The target is an HTH cro/C1-type domain-containing protein from Vibrionales.

Target sequence: MLMSQEPIVIALIERRKLGNWSQEKLAASAGMSLKTYQRIERGEADIKMSQYRSITRTLKVTDLDVVLDVVGASEAAAEDVAAASRLLTSEERMLLIKLILSVKKQK

Starting minibinder sequence: SPEKERAKLFARIVLRFIERFKDSPQETLAKMFVLAAEFAARADDEEAFEEVIESVRKYLKDKKAVEKLKKYLREKAKKNPAFKKILELLEKN

In silico complex, binder last:
């Protein structure tokens, strides 16, 4: 059975790979079992905010990094961007919206 | 001051955005670098100046785009010494 992955989880997977982290090593450092982590990556379990925070802390990535990864995904819907942007302050969100419009305007 | 610290944060946000979207058209990148320079100048912070220029050198490759940025900085430098410092860093090398 194929499970769809959340855009935030896709961003975390790419960051794990860029940092040369195995699933086993990342799961251990983030304080969860390998089985639990693998289910999150495969879309078989929803990621909890506490798990998200542990993973981002381990990978040393910021919420802004994750939001920018979601924005840059080729099929990111506006609702995915809006959901991810909740990680940011309102001022950061407004600045980001201005920048997104300048890049995605294609004219 | 809190206003200057916010300006420095915003300069870094713009630079992070440029890094993520570095394959954008050079004219678009130049406009984003104008915005980053404006925040860096408001912060009046040497580290922010250096971060902007390091990013310009890394990602702004087109001579026309660089000259447009320099022209903007020259106009701003007439009234604000922070822009003069940024321009001097860009023109070094």
């Amino acid at each position: 059975m194929l499970m769809s992955q959340e855009p935030i989880v896709i961003a975390l997977i790419e960051r794990r790979k860029l940092g040369n982290w195995s699933q086993e090593k990342l799961a251990a450092s983030a304080g969860m079992s390998l089985k639990t982590y693998q289910r999150i990556e495969r879309g078989e379990a929803d990621i909890k905010m506490s798990q998200y925070r542990s993973i981002t802390r381990t990978l040393k990535v910021t919420d802004l990094d994750v939001v920018l990864d979601v924005v840059g995904a080729s099929e990111a819907a506006a609702e995915d961007v809006a959901a991810a942007s909740r990680l940011l302050t309102s001022e950061e969100r407004m600045l980001l919206i201005k920048l997104i419009l300048s890049v995605k305007k294609q004219k | 001051s809190p206003e200057k610290e916010r300006a420095k944060l915003f300069a870094r946000i713009v630079l992070r955005f440029i890094e993520r979207f570095k394959d954008s058209p050079q004219e678009t990148l130049a406009k984003m670098f104008v915005l980053a320079a404006e925040f860096a100048a408001r912060a009046d912070d040497e580290e922010a100046f250096e971060e902007v220029i390091e990013s310009v050198r890394k990602y702004l490759k087109d001579k026309k785009a660089v000259e447009k940025l320099k022209k903007y900085l020259r106009e701003k430098a007439k009234k604000n010494p922070a822009f003069k410092k940024i321009l001097e860093l860009l023109e070094k090398n």

Nothing here is measured: all structures and effects on binding are computed predictions.

## Mutant 1: Glu38Asp

Once Glu38Asp is introduced, the binder is predicted to be neither tighter nor weaker. Neither acid at this helix 2 position makes steady contact with the target. Binder Thr28 gains packing and a hydrogen bond with target Gln106, without evident benefit, and the starting design remains the current lead.

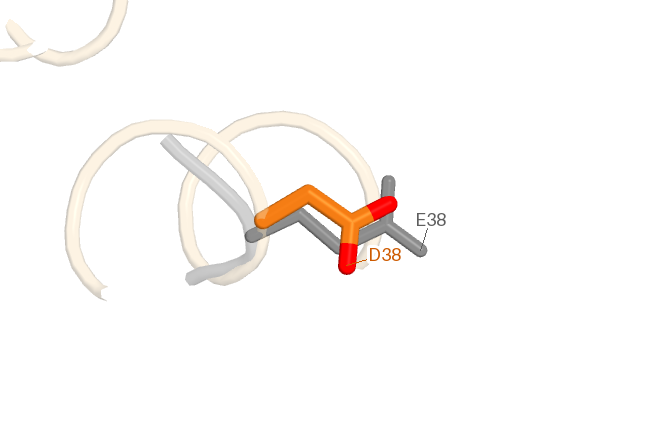
Glu38Asp, with the old side chain gray and the new one orange; target residues, otherwise blue, are too distant to appear. Only one of the repeated predictions is pictured each time, with dashes for its possible hydrogen bonds; the discussion ignores those that don't recur across predictions.

## Mutant 2: Phe10Leu/Leu35Val/Glu75Lys

With Phe10Leu/Leu35Val/Glu75Lys, predicted affinity falls below that of the current lead. Beforehand, Phe10 in helix 1 rests against target Glu91 and Leu95, Leu35 in helix 2 only grazes the target, and Glu75 in helix 4 has no steady partner. The mutant cannot be placed reliably, and no single replacement can be blamed.

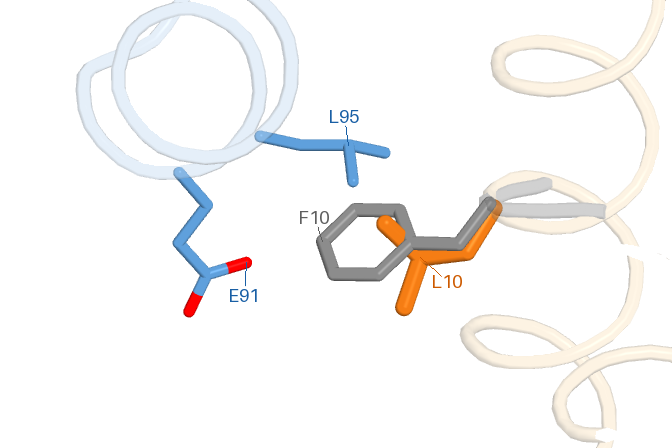
Phe10Leu near target Glu91 and Leu95, with the mutant laid onto the earlier pose.

## Mutant 3: Arg6Tyr

The Arg6Tyr mutant is predicted to bind less tightly than the current lead. Arg6, in helix 1, forms a salt bridge with target Glu91. Tyrosine lacks the necessary charge, a likely cause of the decline, although its own contacts are uncertain.

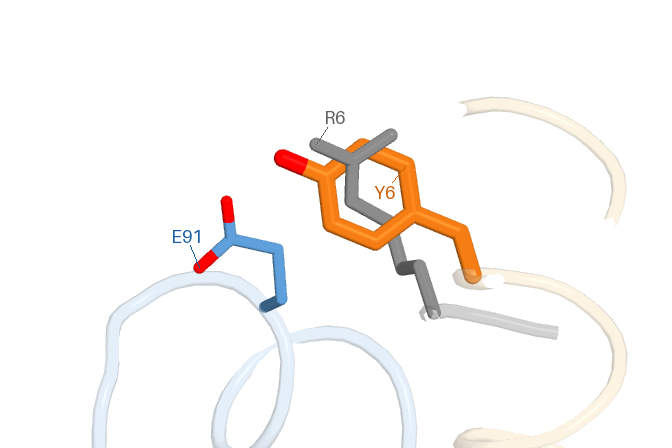
Arg6Tyr beside target Glu91.

## Mutant 4: Phe21Lys

Introducing Phe21Lys makes the binder weaker in the model. Phe21 lies in a loop against target Val71 and Gly72. A charged lysine probably suits this nonpolar patch poorly, but no dependable arrangement of the complex emerges to confirm it.

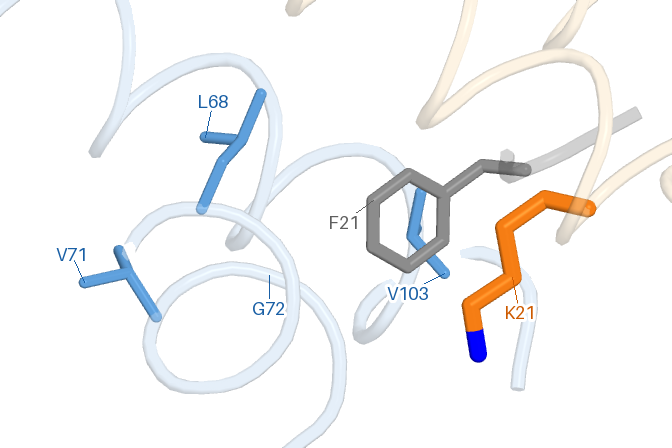
Phe21Lys with target Leu68, Val71, Gly72 and Val103.

## Mutant 5: Val14Arg

For Val14Arg, computed affinity is lower than the current lead's. Val14, in helix 1, sits against target Leu95 and Leu99. Arginine's placement is unresolved, but it is presumably too long and polar to settle against these leucines.

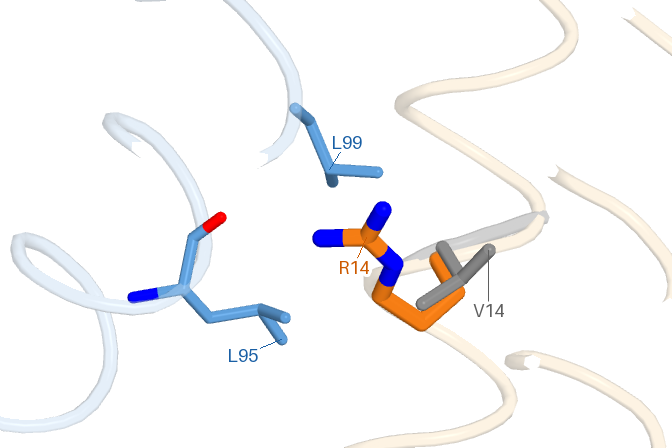
Val14Arg near target Leu95 and Leu99, with the mutant superimposed on the earlier pose.

## Mutant 6: Phe10Leu/Ile13Ser/Met32Gln

The Phe10Leu/Ile13Ser/Met32Gln mutant is predicted to bind more tightly than the current lead and takes its place. In helix 1, Leu10 touches target Glu92, whereas Phe10 touches Glu91 and Leu95. Ser13 exchanges isoleucine's packing against target Leu64, Glu92 and Leu95 for hydrogen bonds to Thr62 and Asp65. In helix 2, Gln32 hydrogen bonds to target Ser102, which methionine only brushes.

Elsewhere, binder Arg6 gains a salt bridge to target Glu92, while binder Phe17 loses target Leu96 and Ile100. The new polar pairings plausibly outweigh the lost packing, but the gain belongs to the replacements as a group.

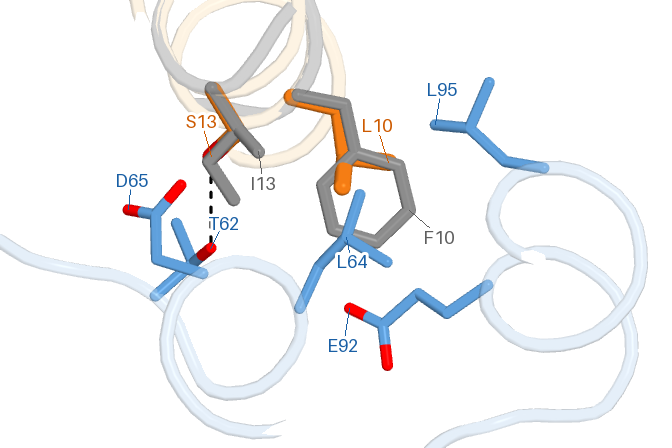
Ile13Ser and Phe10Leu among target Thr62, Leu64, Asp65, Glu92 and Leu95, with the old binder laid onto the new pose.

## Mutant 7: Leu10Phe

Once Leu10Phe is introduced, the modelled binder becomes tighter. Leucine reaches only target Glu92, while phenylalanine also covers Thr62, Leu64 and Leu88, suggesting that the broad ring fills this site better. The pose shifts, and binder Arg6 adds a salt bridge to target Asp63 and a hydrogen bond to the backbone of target Leu87.

This mutant becomes the current lead. It differs from the start only by Ser13 and Gln32, so that pair helps without Leu10, although their separate shares remain unknown.

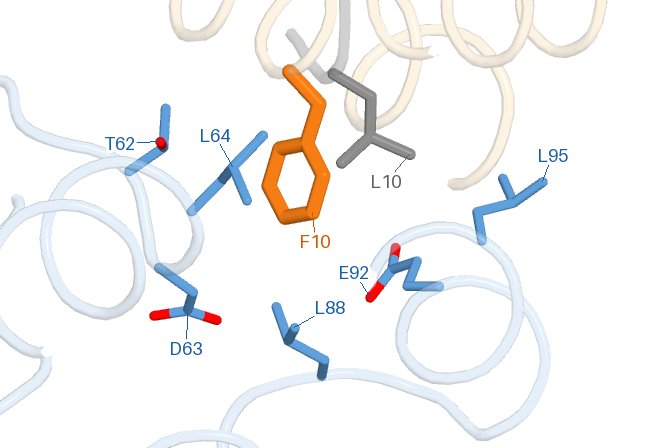
Leu10Phe with target Thr62, Asp63, Leu64, Leu88, Glu92 and Leu95.

## Mutant 8: Arg6Asn/Phe10Tyr/Lys31Thr

With Arg6Asn/Phe10Tyr/Lys31Thr, predicted affinity drops far below the current lead's. Asn6 lacks the charge that pairs with target Asp63 and Glu92, and Tyr10 adds a hydroxyl to a well-packed ring. Thr31 shortens a helix 2 side chain that contacts target Ser102 and Val103. Any of these could contribute, and the mutant's binding geometry is uncertain.

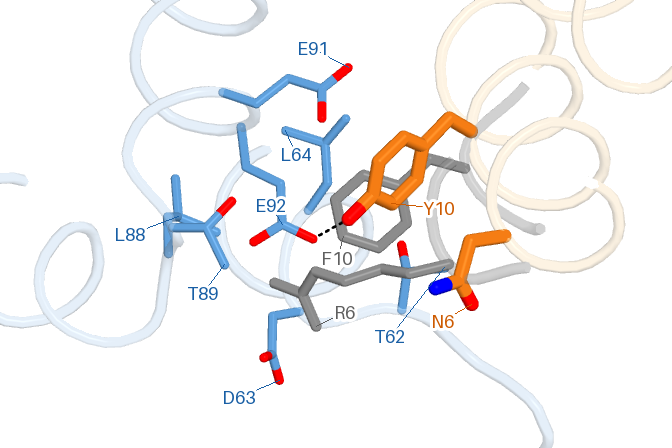
Phe10Tyr and Arg6Asn with target residues including Thr62, Asp63, Leu64, Leu88 and Glu92.

## Mutant 9: Phe10Arg/Phe17Leu/Arg20Pro

The Phe10Arg/Phe17Leu/Arg20Pro mutant is expected to bind far less tightly than the current lead. Arg10 puts a charge where the ring meets target Leu64 and Leu88, and Leu17 shrinks the side chain touching target Leu68. Pro20 removes a like charge near target Arg15 but may distort helix 1. The model offers no trustworthy complex, and these effects cannot be separated.

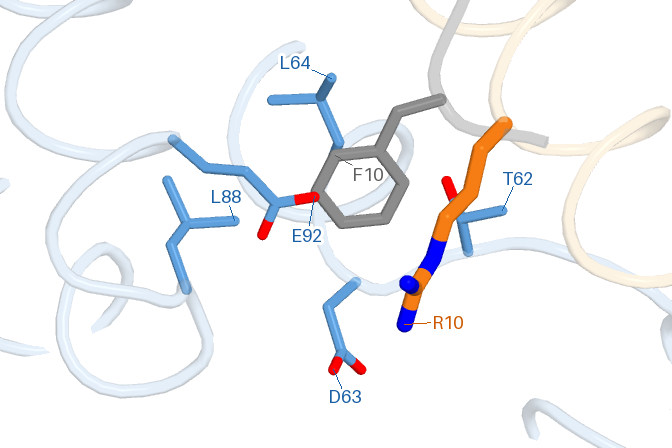
Phe10Arg with target Thr62, Asp63, Leu64, Leu88 and Glu92.

## Mutant 10: Arg6Gln/Ser13Lys/Lys31Ser

Introducing Arg6Gln/Ser13Lys/Lys31Ser is predicted to make a much weaker binder. Gln6 cannot keep arginine's salt bridges, and Ser31 may fall short of target Ser102 and Val103. Lys13 could in principle pair with target Asp65, but may be too long for the space serine occupies. With the mutant's position unsettled, each explanation is tentative.

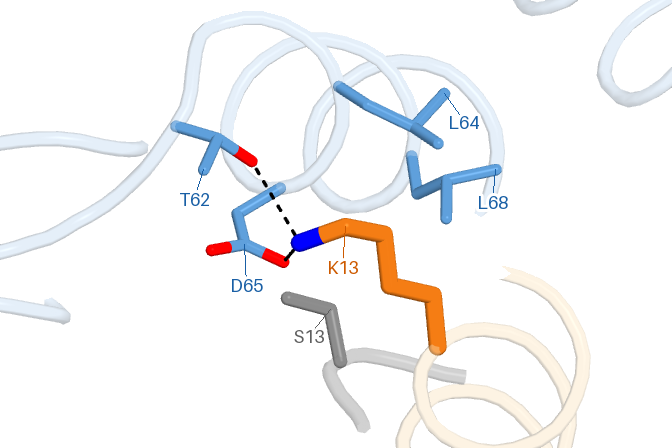
Ser13Lys near target Thr62, Leu64, Asp65 and Leu68.

## Mutant 11: Phe10Ser

Computed affinity for Phe10Ser is sharply diminished relative to the current lead. Serine is too small to span target Thr62, Leu64, Leu88 and Glu92 as the ring does, and the binder no longer docks convincingly. This single replacement suggests that Phe10 is an anchor.

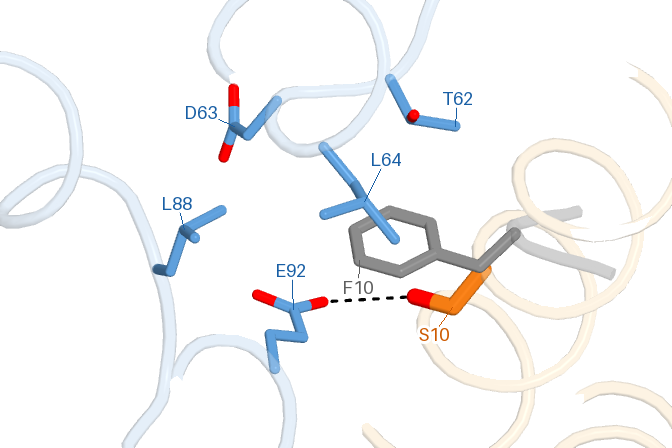
Phe10Ser beside target Thr62, Asp63, Leu64, Leu88 and Glu92.

## Mutant 12: Leu35Val

The Leu35Val mutant is predicted to bind far more tightly and becomes the current lead. Leucine contacts target Leu95 and Leu99, whereas valine contacts Lys98 and Leu99. Binder Val14 gains target Leu99, binder Phe17 moves from target Leu68 to Leu99 and Val103, and binder Ser13 loses its packing against target Leu64.

The shorter side chain may let both helices close around target Leu99. The same replacement appears in mutant 2, where its companions or the different background presumably hide any benefit.

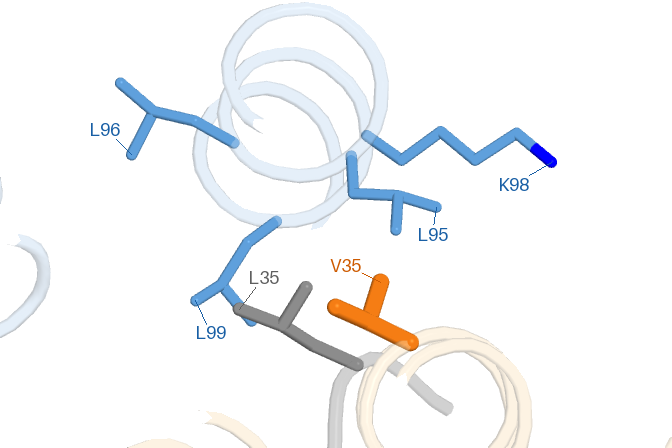
Leu35Val with target Leu95, Leu96, Lys98 and Leu99.

## Mutant 13: Lys31Glu

Once Lys31Glu is introduced, modelled binding is neither tighter nor weaker. Lys31 touches target Ser102 and lies near the like charge of target Lys105, with which glutamate forms a salt bridge. Competition from water may limit that bridge's value. The current lead keeps lysine.

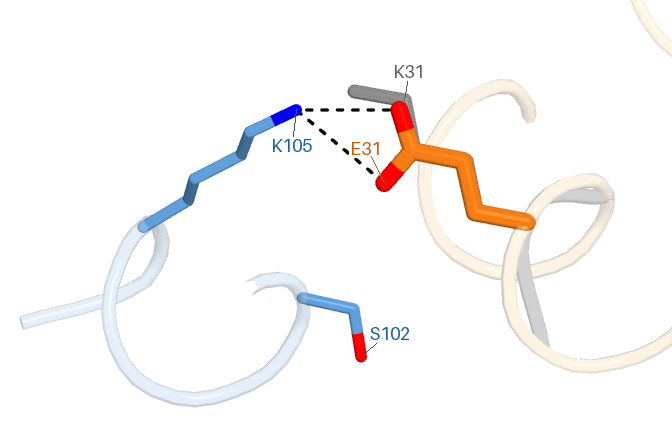
Lys31Glu beside target Ser102 and Lys105.

## Mutant 14: Arg16Leu/Phe17Ile/Phe39Trp

With Arg16Leu/Phe17Ile/Phe39Trp, predicted affinity declines from the current lead's. In helix 1, position 16 trades a salt bridge with target Asp65 for packing against Val67, and position 17 leaves target Leu99 and Val103 for Tyr52, Asp63 and Val67. In helix 2, Trp39 loses phenylalanine's hold on target Leu64 and Leu95. The whole binder sits differently, so these contacts reflect more than local side chain preferences.

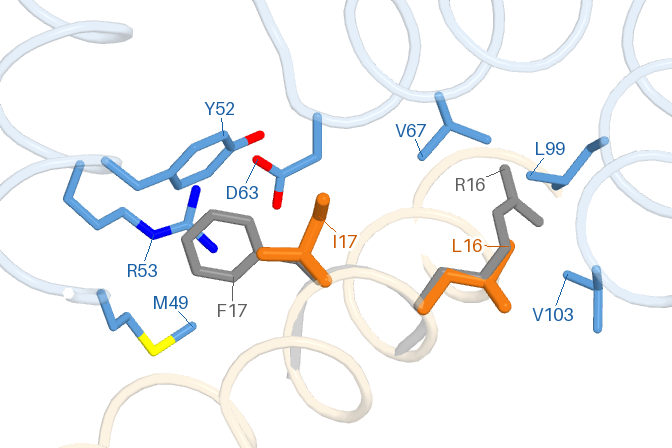
Phe17Ile and Arg16Leu with target residues including Tyr52, Asp63, Val67, Leu99 and Val103, the old binder laid onto the new pose.

## Mutant 15: Arg16Ile

The Arg16Ile mutant is expected to bind less tightly than the current lead. The salt bridge to target Asp65 disappears, and isoleucine finds no lasting contact in return. This charge pair therefore appears to contribute.

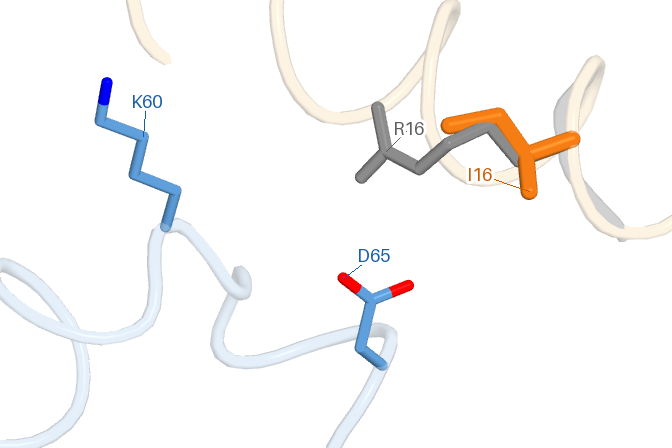
Arg16Ile near target Lys60 and Asp65.

## Mutant 16: Glu38Asp

Introducing Glu38Asp into the current lead leaves predicted binding about the same. In this background Glu38 touches target Leu95, and aspartate keeps that contact while adding a salt bridge to target Lys98. The contacts do not explain why no gain follows, and Glu38 stays.

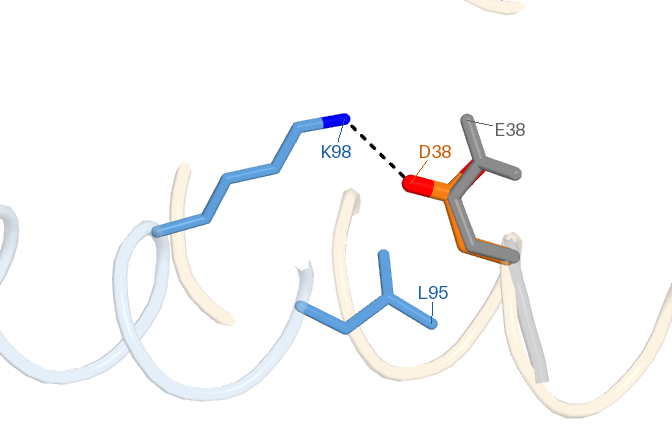
Glu38Asp with target Leu95 and Lys98.

## Mutant 17: Phe10Ile

For Phe10Ile, computed affinity lies far below the current lead's. Isoleucine is hydrophobic, but its short, branched shape probably cannot reproduce the ring's fit against target Thr62, Leu64, Leu88 and Glu92. Its own contacts cannot be assigned reliably.

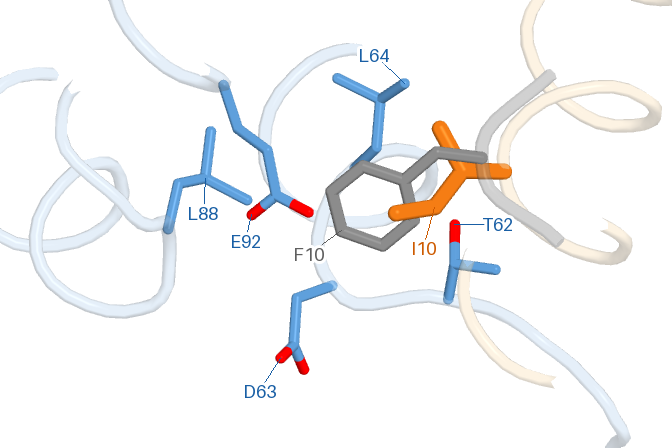
Phe10Ile among target Thr62, Asp63, Leu64, Leu88 and Glu92.

## What the predictions favor

The best design overall is mutant 12, which carries Ile13Ser/Met32Gln/Leu35Val. It is predicted to bind far more tightly than the start, through a confidently modelled interface.

Final sequence: SPEKERAKLFARSVLRFIERFKDSPQETLAKQFVVAAEFAARADDEEAFEEVIESVRKYLKDKKAVEKLKKYLREKAKKNPAFKKILELLEKN

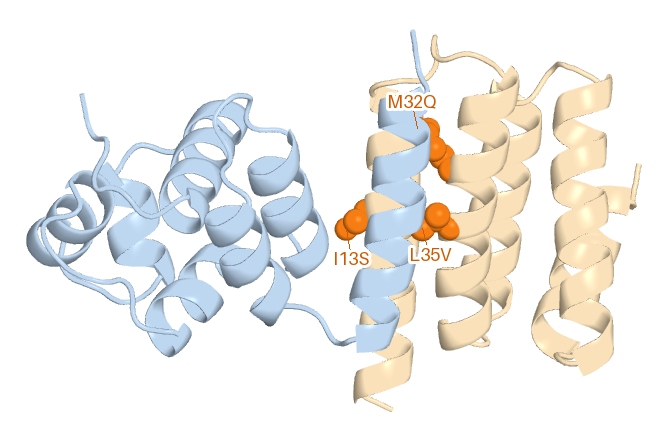
The final complex, with the target pale blue, the binder pale orange and side chains that differ from the start as orange spheres.

On binder helix 1, the predictions favor phenylalanine at position 10, flanked by arginines: Arg6 pairs with target Asp63 and Glu92, and Arg16 with target Asp65. Small, polar Ser13 and the amide of Gln32 on helix 2 are favored together, the former hydrogen bonding to target Thr62 and Asp65, the latter to target Ser102. The target's Leu95, Leu99 and Val103 call for nonpolar partners, supplied by compact valines at binder positions 14 and 35 and phenylalanines at 17 and 39, although neither ring is tested alone.

The predictions argue against smaller side chains at binder position 10, loss of positive charge at 6 or 16, and, in the starting background, arginine at 14 or lysine at 21. Extra salt bridges from positions 31 and 38 to the target's lysines bring no clear predicted gain.